Edits to a minibinder against a winged helix-turn-helix regulator

The target was a winged helix-turn-helix transcriptional regulator from Pyramidobacter porci, possibly a single domain of the protein.

Target sequence: MEHLVLFKALADGTRLKIVRLLLEHRRCVRALARELELSEAAVSQHLKVLREADIVIGQRRGYFMHYDVDRRTLQDLARGIGDLGAVGRACPPDERSCPNAGARCRSDFSTDDGRETKEERQ

Starting binder sequence: PSFTSTLSALVEAIELIIDLLEELLRYPSESDDEETRRTLRRDIRGARYFLAALRAAAAEAAA

All structures and binding effects described here are computed predictions, and none was measured.

Design 1. L16I + Y49F was predicted to weaken binding greatly. In the binder's first helix, Ile16 met the target's Leu16 just as the original leucine had. In the second helix, Tyr49 had only grazed the target's Gly85, whereas Phe49, lacking the hydroxyl, lay against Gly85 and Arg89. The binder's Ile14 and Ile17 also gained contact with the target's Ile81, and Ile17 with Leu77. These added contacts did not explain the result, and the two edits were not separated. The starting binder remained the working design.

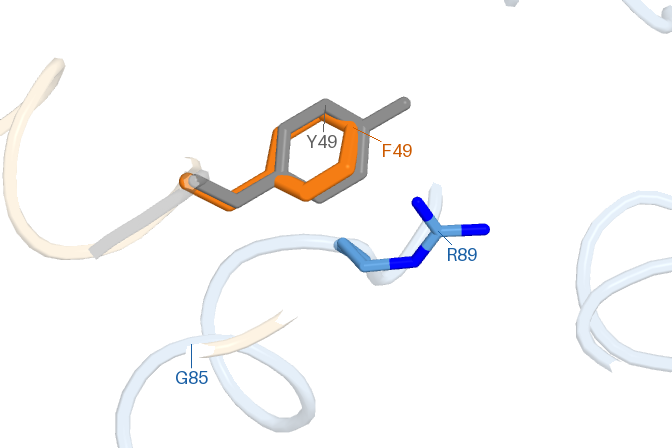
Y49F beside the target's Gly85 and Arg89, with the old binder laid onto the new pose; old side chains are gray, new ones orange and target residues blue. These views use one predicted model apiece and draw its polar contacts as dashes; some don't hold up in repeat predictions, and the text doesn't count them.

Design 2. With L21V + A47V, predicted binding weakened sharply, and the complex could no longer be modelled with confidence. Leu21, in the binder's first helix, had rested on the target's Leu74, Leu77 and Ala78, while Ala47, in the second, had faced Ile81. Valine is shorter than leucine, bulkier than alanine and less suited to a helix than either. The pair may have left a gap at one site or crowded the other. Neither edit was kept.

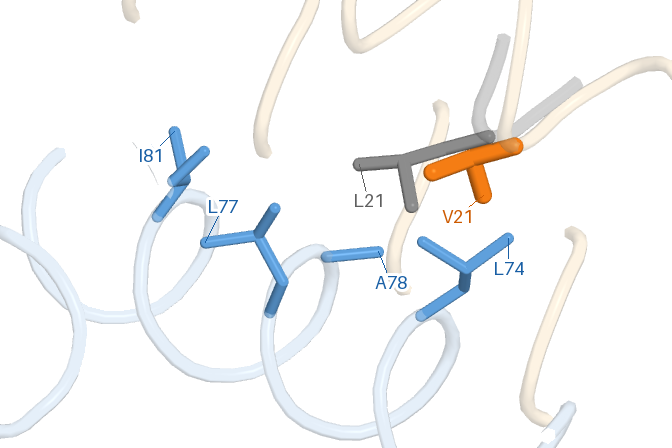
L21V with the target's Leu74, Leu77, Ala78 and Ile81.

Design 3. F50L on its own was predicted to weaken binding severely. Phe50, in the binder's second helix, had lain against the target's Leu84, and leucine still reached that residue. Elsewhere, the binder's Ile17 lost the target's Leu10 and picked up Ile81, suggesting a shift in how the helices sat. A hydrophobic contact with Leu84 was evidently not enough, and the broad, flat phenyl ring probably fitted this surface better than a branched chain. Phe50 stayed.

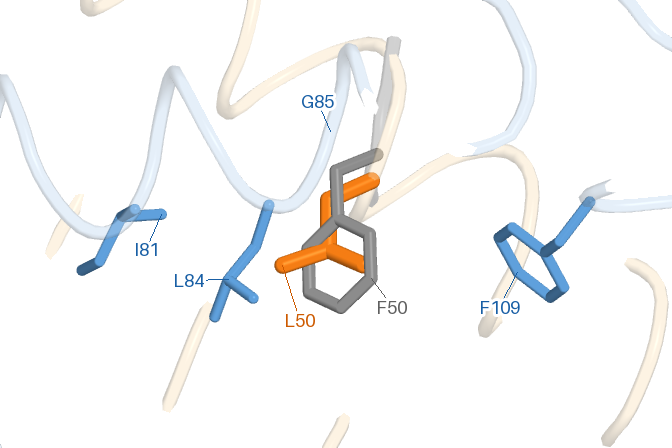
F50L among the target's Ile81, Leu84, Gly85 and Phe109, with the old binder laid onto the new pose.

Design 4. A47L + F50M brought a large predicted weakening and yielded no reliable model of the complex. The edits lay one turn apart in the binder's second helix, where Ala47 had met the target's Ile81 and Phe50 its Leu84. Leucine would need much more room than alanine, and methionine replaced a rigid ring with a flexible chain. Either could have disturbed the fit, although both are hydrophobic. The working design was unchanged.

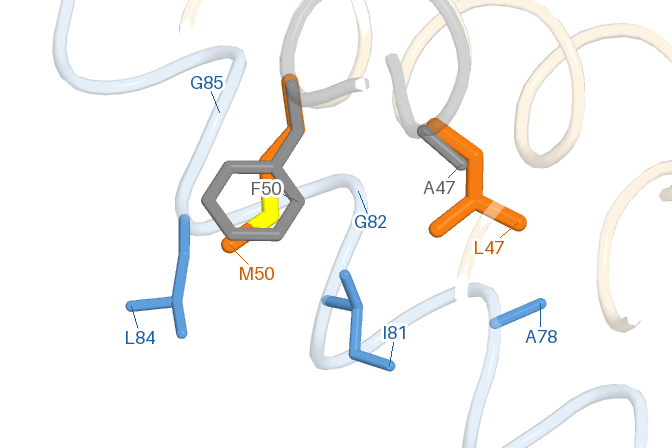
A47L + F50M near the target's Ala78, Ile81, Gly82, Leu84 and Gly85.

Design 5. A13D was predicted to strengthen binding. Ala13, in the binder's first helix, had made only glancing contact with the target's Ala11, whereas the longer aspartate lay against both Ala11 and Phe7. No salt bridge or hydrogen bond to the target appeared, so the benefit may have come from covering more surface at the edge of the interface, where a carboxylate could remain in water. This became the working design.

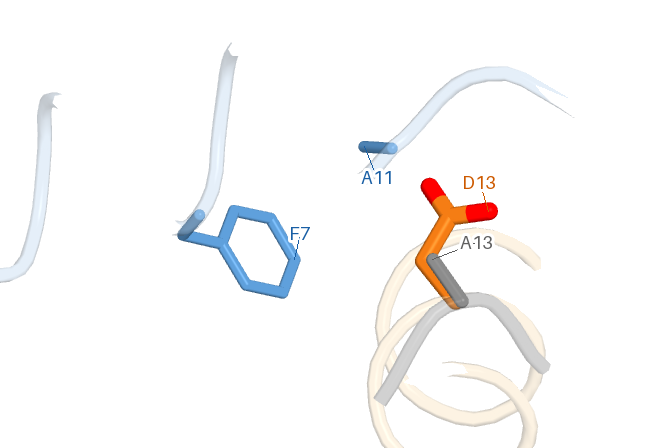
A13D next to the target's Phe7 and Ala11.

Design 6. Y49R + A52R left predicted binding about the same. In the working design, the binder's Tyr49 lay along the target's Gly85 and Arg89. Arg49 kept the contact with Arg89 but brought two positive charges close together. Position 52, in the same helix, had no lasting contact with the target as either alanine or arginine. A salt bridge between the binder's Asp43 and the target's Arg79 also disappeared, with no evident net cost. The edits were not carried forward.

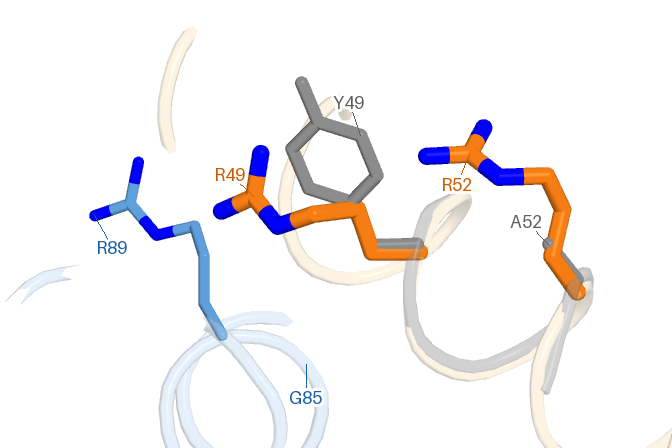
Y49R + A52R, shown with the target's Gly85 and Arg89.

Design 7. I17Y was predicted to weaken binding drastically, and the binder could not be placed reliably. Ile17 had projected from the binder's first helix onto the target's Phe7 and Leu10, in the midst of the hydrophobic face. Tyrosine probably demanded more space than this site offered, and its hydroxyl would have been costly to bury without a partner. Isoleucine was retained.

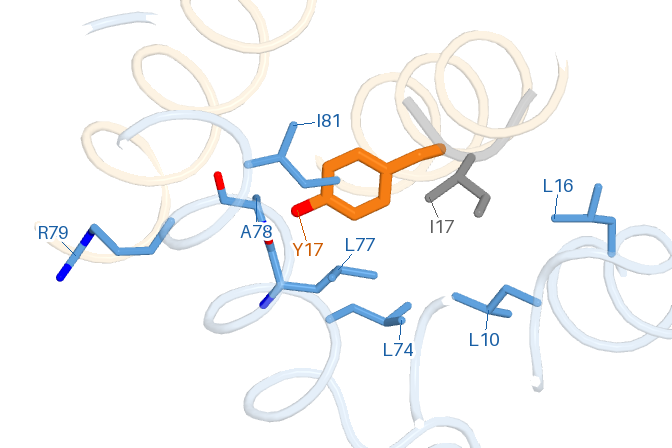
I17Y laid onto the earlier design's pose, with the target's Leu10, Leu16, Leu74, Leu77, Ala78, Arg79 and Ile81.

Design 8. For I14E + A47V, the prediction was much weaker binding, with no dependable structure for the complex. The binder's Ile14 had touched the target's Phe7, so glutamate put a charge where a hydrocarbon chain had met an aromatic ring. Valine again added bulk at position 47, opposite the target's Ile81. Every enlargement of Ala47 had fared badly, but always beside another edit, so its share of the loss was unknown. Both edits were dropped.

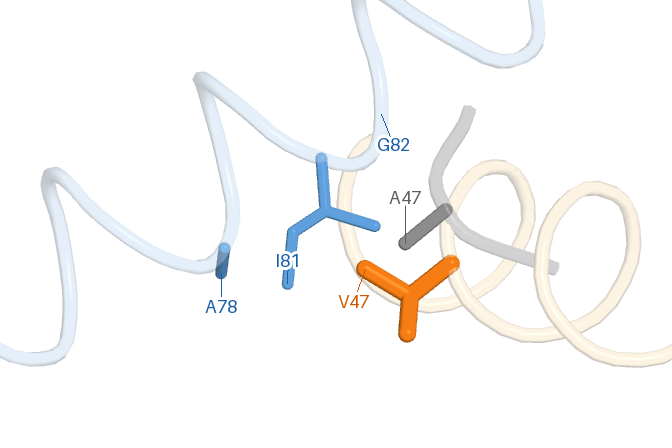
A47V facing the target's Ala78, Ile81 and Gly82.

Design 9. F50H weakened predicted binding by a wide margin. The histidine gave up the contact that the binder's Phe50 had made with the target's Leu84. It lay instead against Gly82, Gly85 and Ala86 and formed a hydrogen bond to the backbone of Gly85. The smaller, polar ring apparently could not replace phenylalanine's hydrophobic fit, even with a new hydrogen bond. The working design kept Phe50.

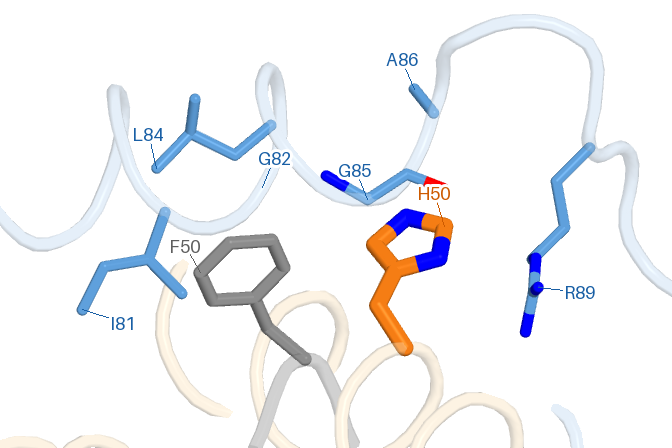
F50H with the target's Ile81, Gly82, Leu84, Gly85, Ala86 and Arg89.

Design 10. Y49R, now alone, made no appreciable difference to predicted binding. Where the binder's Tyr49 had rested on the target's Gly85 and Arg89, the arginine only brushed Gly85. That so much contact could be given up without a clear penalty suggested a peripheral role for this side chain. The edit was not adopted.

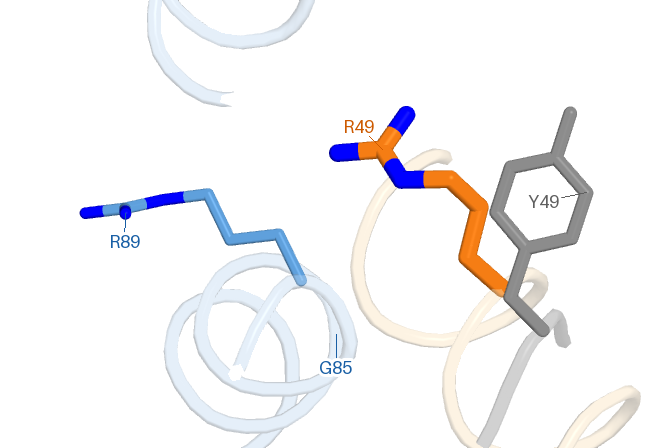
Y49R near the target's Gly85 and Arg89.

Design 11. D19F was predicted to weaken binding substantially. Asp19, in the binder's first helix, had made no consistent contact with the target, whereas phenylalanine leaned on the target's Arg20. At the same time, the binder's Ile17 lost the target's Leu10 and gained Leu77. The new ring may have nudged the helix out of its former seat, and removing a negative charge near Arg20 may also have mattered. Asp19 remained.

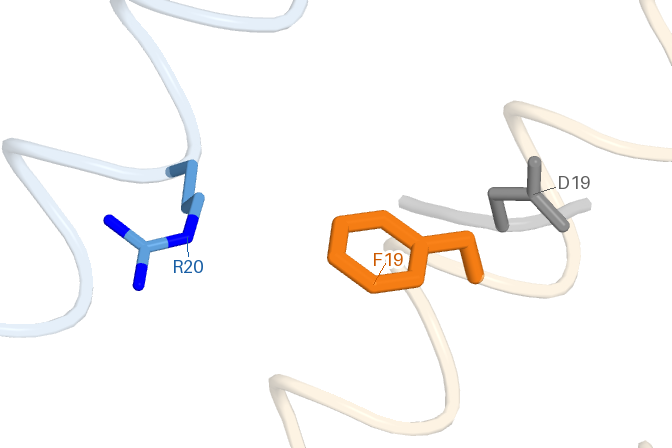
D19F beside the target's Arg20.

Design 12. Y27Q + F50Y was predicted to weaken binding. Tyr27, in the loop between the binder's helices, had covered the target's Leu23 and Glu24. Glutamine lost those contacts but preserved the backbone hydrogen bond to the target's Arg71. Tyr50 still met the target's Leu84, as phenylalanine had. The binder's Glu23 settled against the target's Leu23, while the salt bridge from the binder's Asp43 to Arg79 was lost. Removing the ring at position 27 or adding the hydroxyl at position 50 could each have been responsible. The pair was set aside.

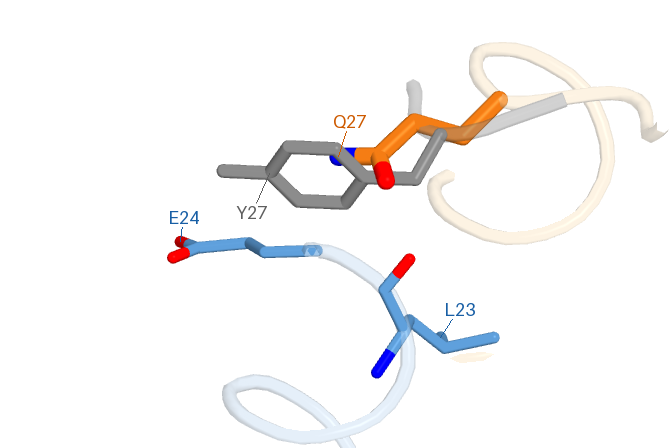
Y27Q with the target's Leu23 and Glu24.

Design 13. With L21F + E23A, predicted binding strengthened. The binder's Leu21 had contacted the target's Leu74, Leu77 and Ala78; phenylalanine kept the latter two and exchanged Leu74 for Ile81. The binder's Glu23 had just skimmed the target's Arg20 and Leu23, and alanine retained only the faint contact with Leu23. A larger ring may have filled the hydrophobic surface better, which would agree with the poor showing of the Val21 design. Alanine also favors a helix, however, and neither edit was tested alone. Both entered the working design.

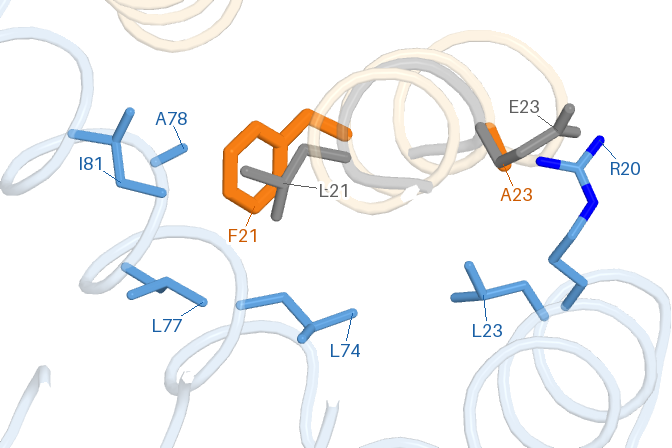
L21F + E23A with the target's Arg20, Leu23, Leu74, Leu77, Ala78 and Ile81.

Design 14. L16G + D43N was predicted to strengthen binding. Removing the binder's Leu16 side chain left only a trace of its contact with the target's Leu16. In the binder's second helix, Asn43 lay against the target's Ala78 and Arg79 as aspartate had, but without the charge. The contacts offered no clear explanation, and glycine usually destabilizes a helix. Relief of crowding at position 16 was one possibility, and easier burial of a neutral amide at position 43 was another. The two edits were carried forward together.

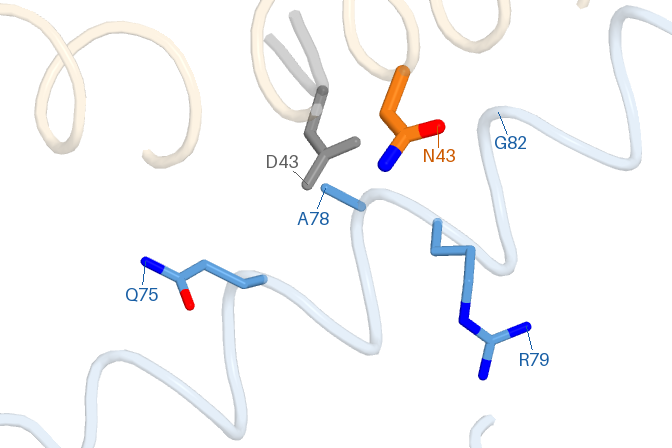
D43N near the target's Gln75, Ala78, Arg79 and Gly82.

Design 15. Y49R, made on the new working design, left predicted binding essentially unchanged. The binder's Tyr49 had by now reached the target's Phe109 as well as Gly85 and Arg89. Arginine lost Phe109, kept the other two and made a hydrogen bond to the backbone of Gly85, while placing its charge near that of Arg89. Gains and losses may have cancelled, but the similar outcome of every Arg49 design pointed more simply to a tolerant position. Tyrosine stayed.

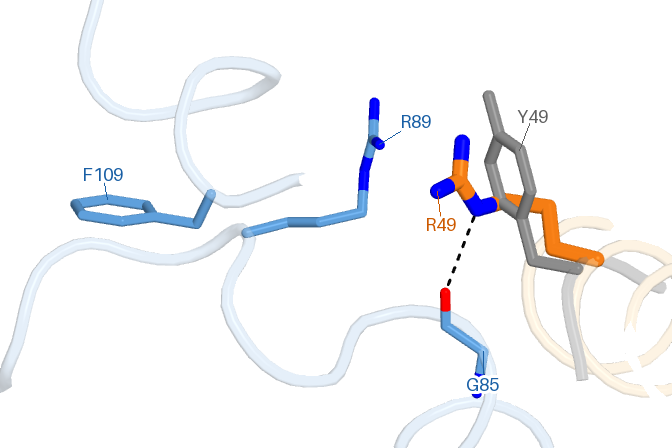
Y49R with the target's Gly85, Arg89 and Phe109.

Design 16. L24M had little effect on predicted binding. Leu24, near the end of the binder's first helix, had nestled against the target's Arg71 and Leu74, with a backbone hydrogen bond to Arg71. Methionine preserved all of this and also reached the target's Leu23 and Gln75. Its greater flexibility may have offset the wider contact. The working design retained leucine.

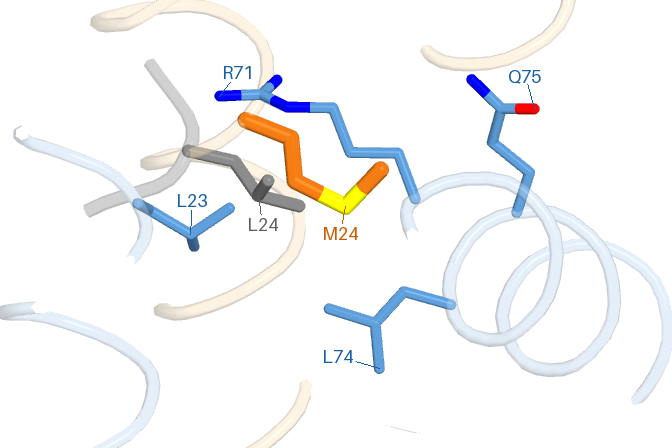
L24M among the target's Leu23, Arg71, Leu74 and Gln75.

The best binder overall was design 14, which carried A13D + L16G + L21F + E23A + D43N. Its interface was modelled with confidence, and it was predicted to bind much more strongly than the starting binder.

Final binder sequence: PSFTSTLSALVEDIEGIIDLFEALLRYPSESDDEETRRTLRRNIRGARYFLAALRAAAAEAAA

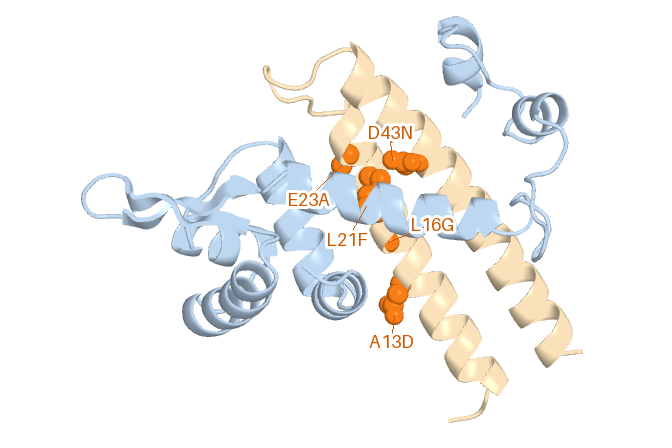
The final complex, with the target in pale blue, the binder in pale orange and the side chains that differ from the start as orange spheres.

The predictions favored a closely fitted hydrophobic face on the binder. Along its first helix, Leu10, Ile14 and Ile17 met the target's Phe7, and Ile17 also met the target's Leu10. The binder's Leu20, never edited, covered the target's Leu10, Leu16, Val19 and Arg20. Position 21 suited a large nonpolar side chain over the target's Leu77, Ala78 and Ile81, with phenylalanine favored in combination with Ala23. On the second helix, the best designs kept a small residue at position 47, opposite Ile81, and phenylalanine at position 50, against Leu84.

Polar contacts centered on the target's Arg71, which formed hydrogen bonds with the binder's backbone at positions 24 and 27 and a salt bridge with its Asp32. Aspartate was favored at binder position 13, and Gly16 and Asn43 were favored as a pair. Position 24 accepted leucine or methionine, and position 49 tyrosine or arginine.

The clearest things to avoid, by these predictions, were tyrosine at binder position 17, phenylalanine at 19, and leucine or histidine at 50. Glutamate at 14, valine at 21, larger residues at 47, methionine at 50, and the pairs L16I + Y49F and Y27Q + F50Y were also disfavored, though only on the evidence of combined edits. Added contacts did not reliably strengthen predicted binding, and preserving the fit of the central hydrophobic residues appeared to matter more.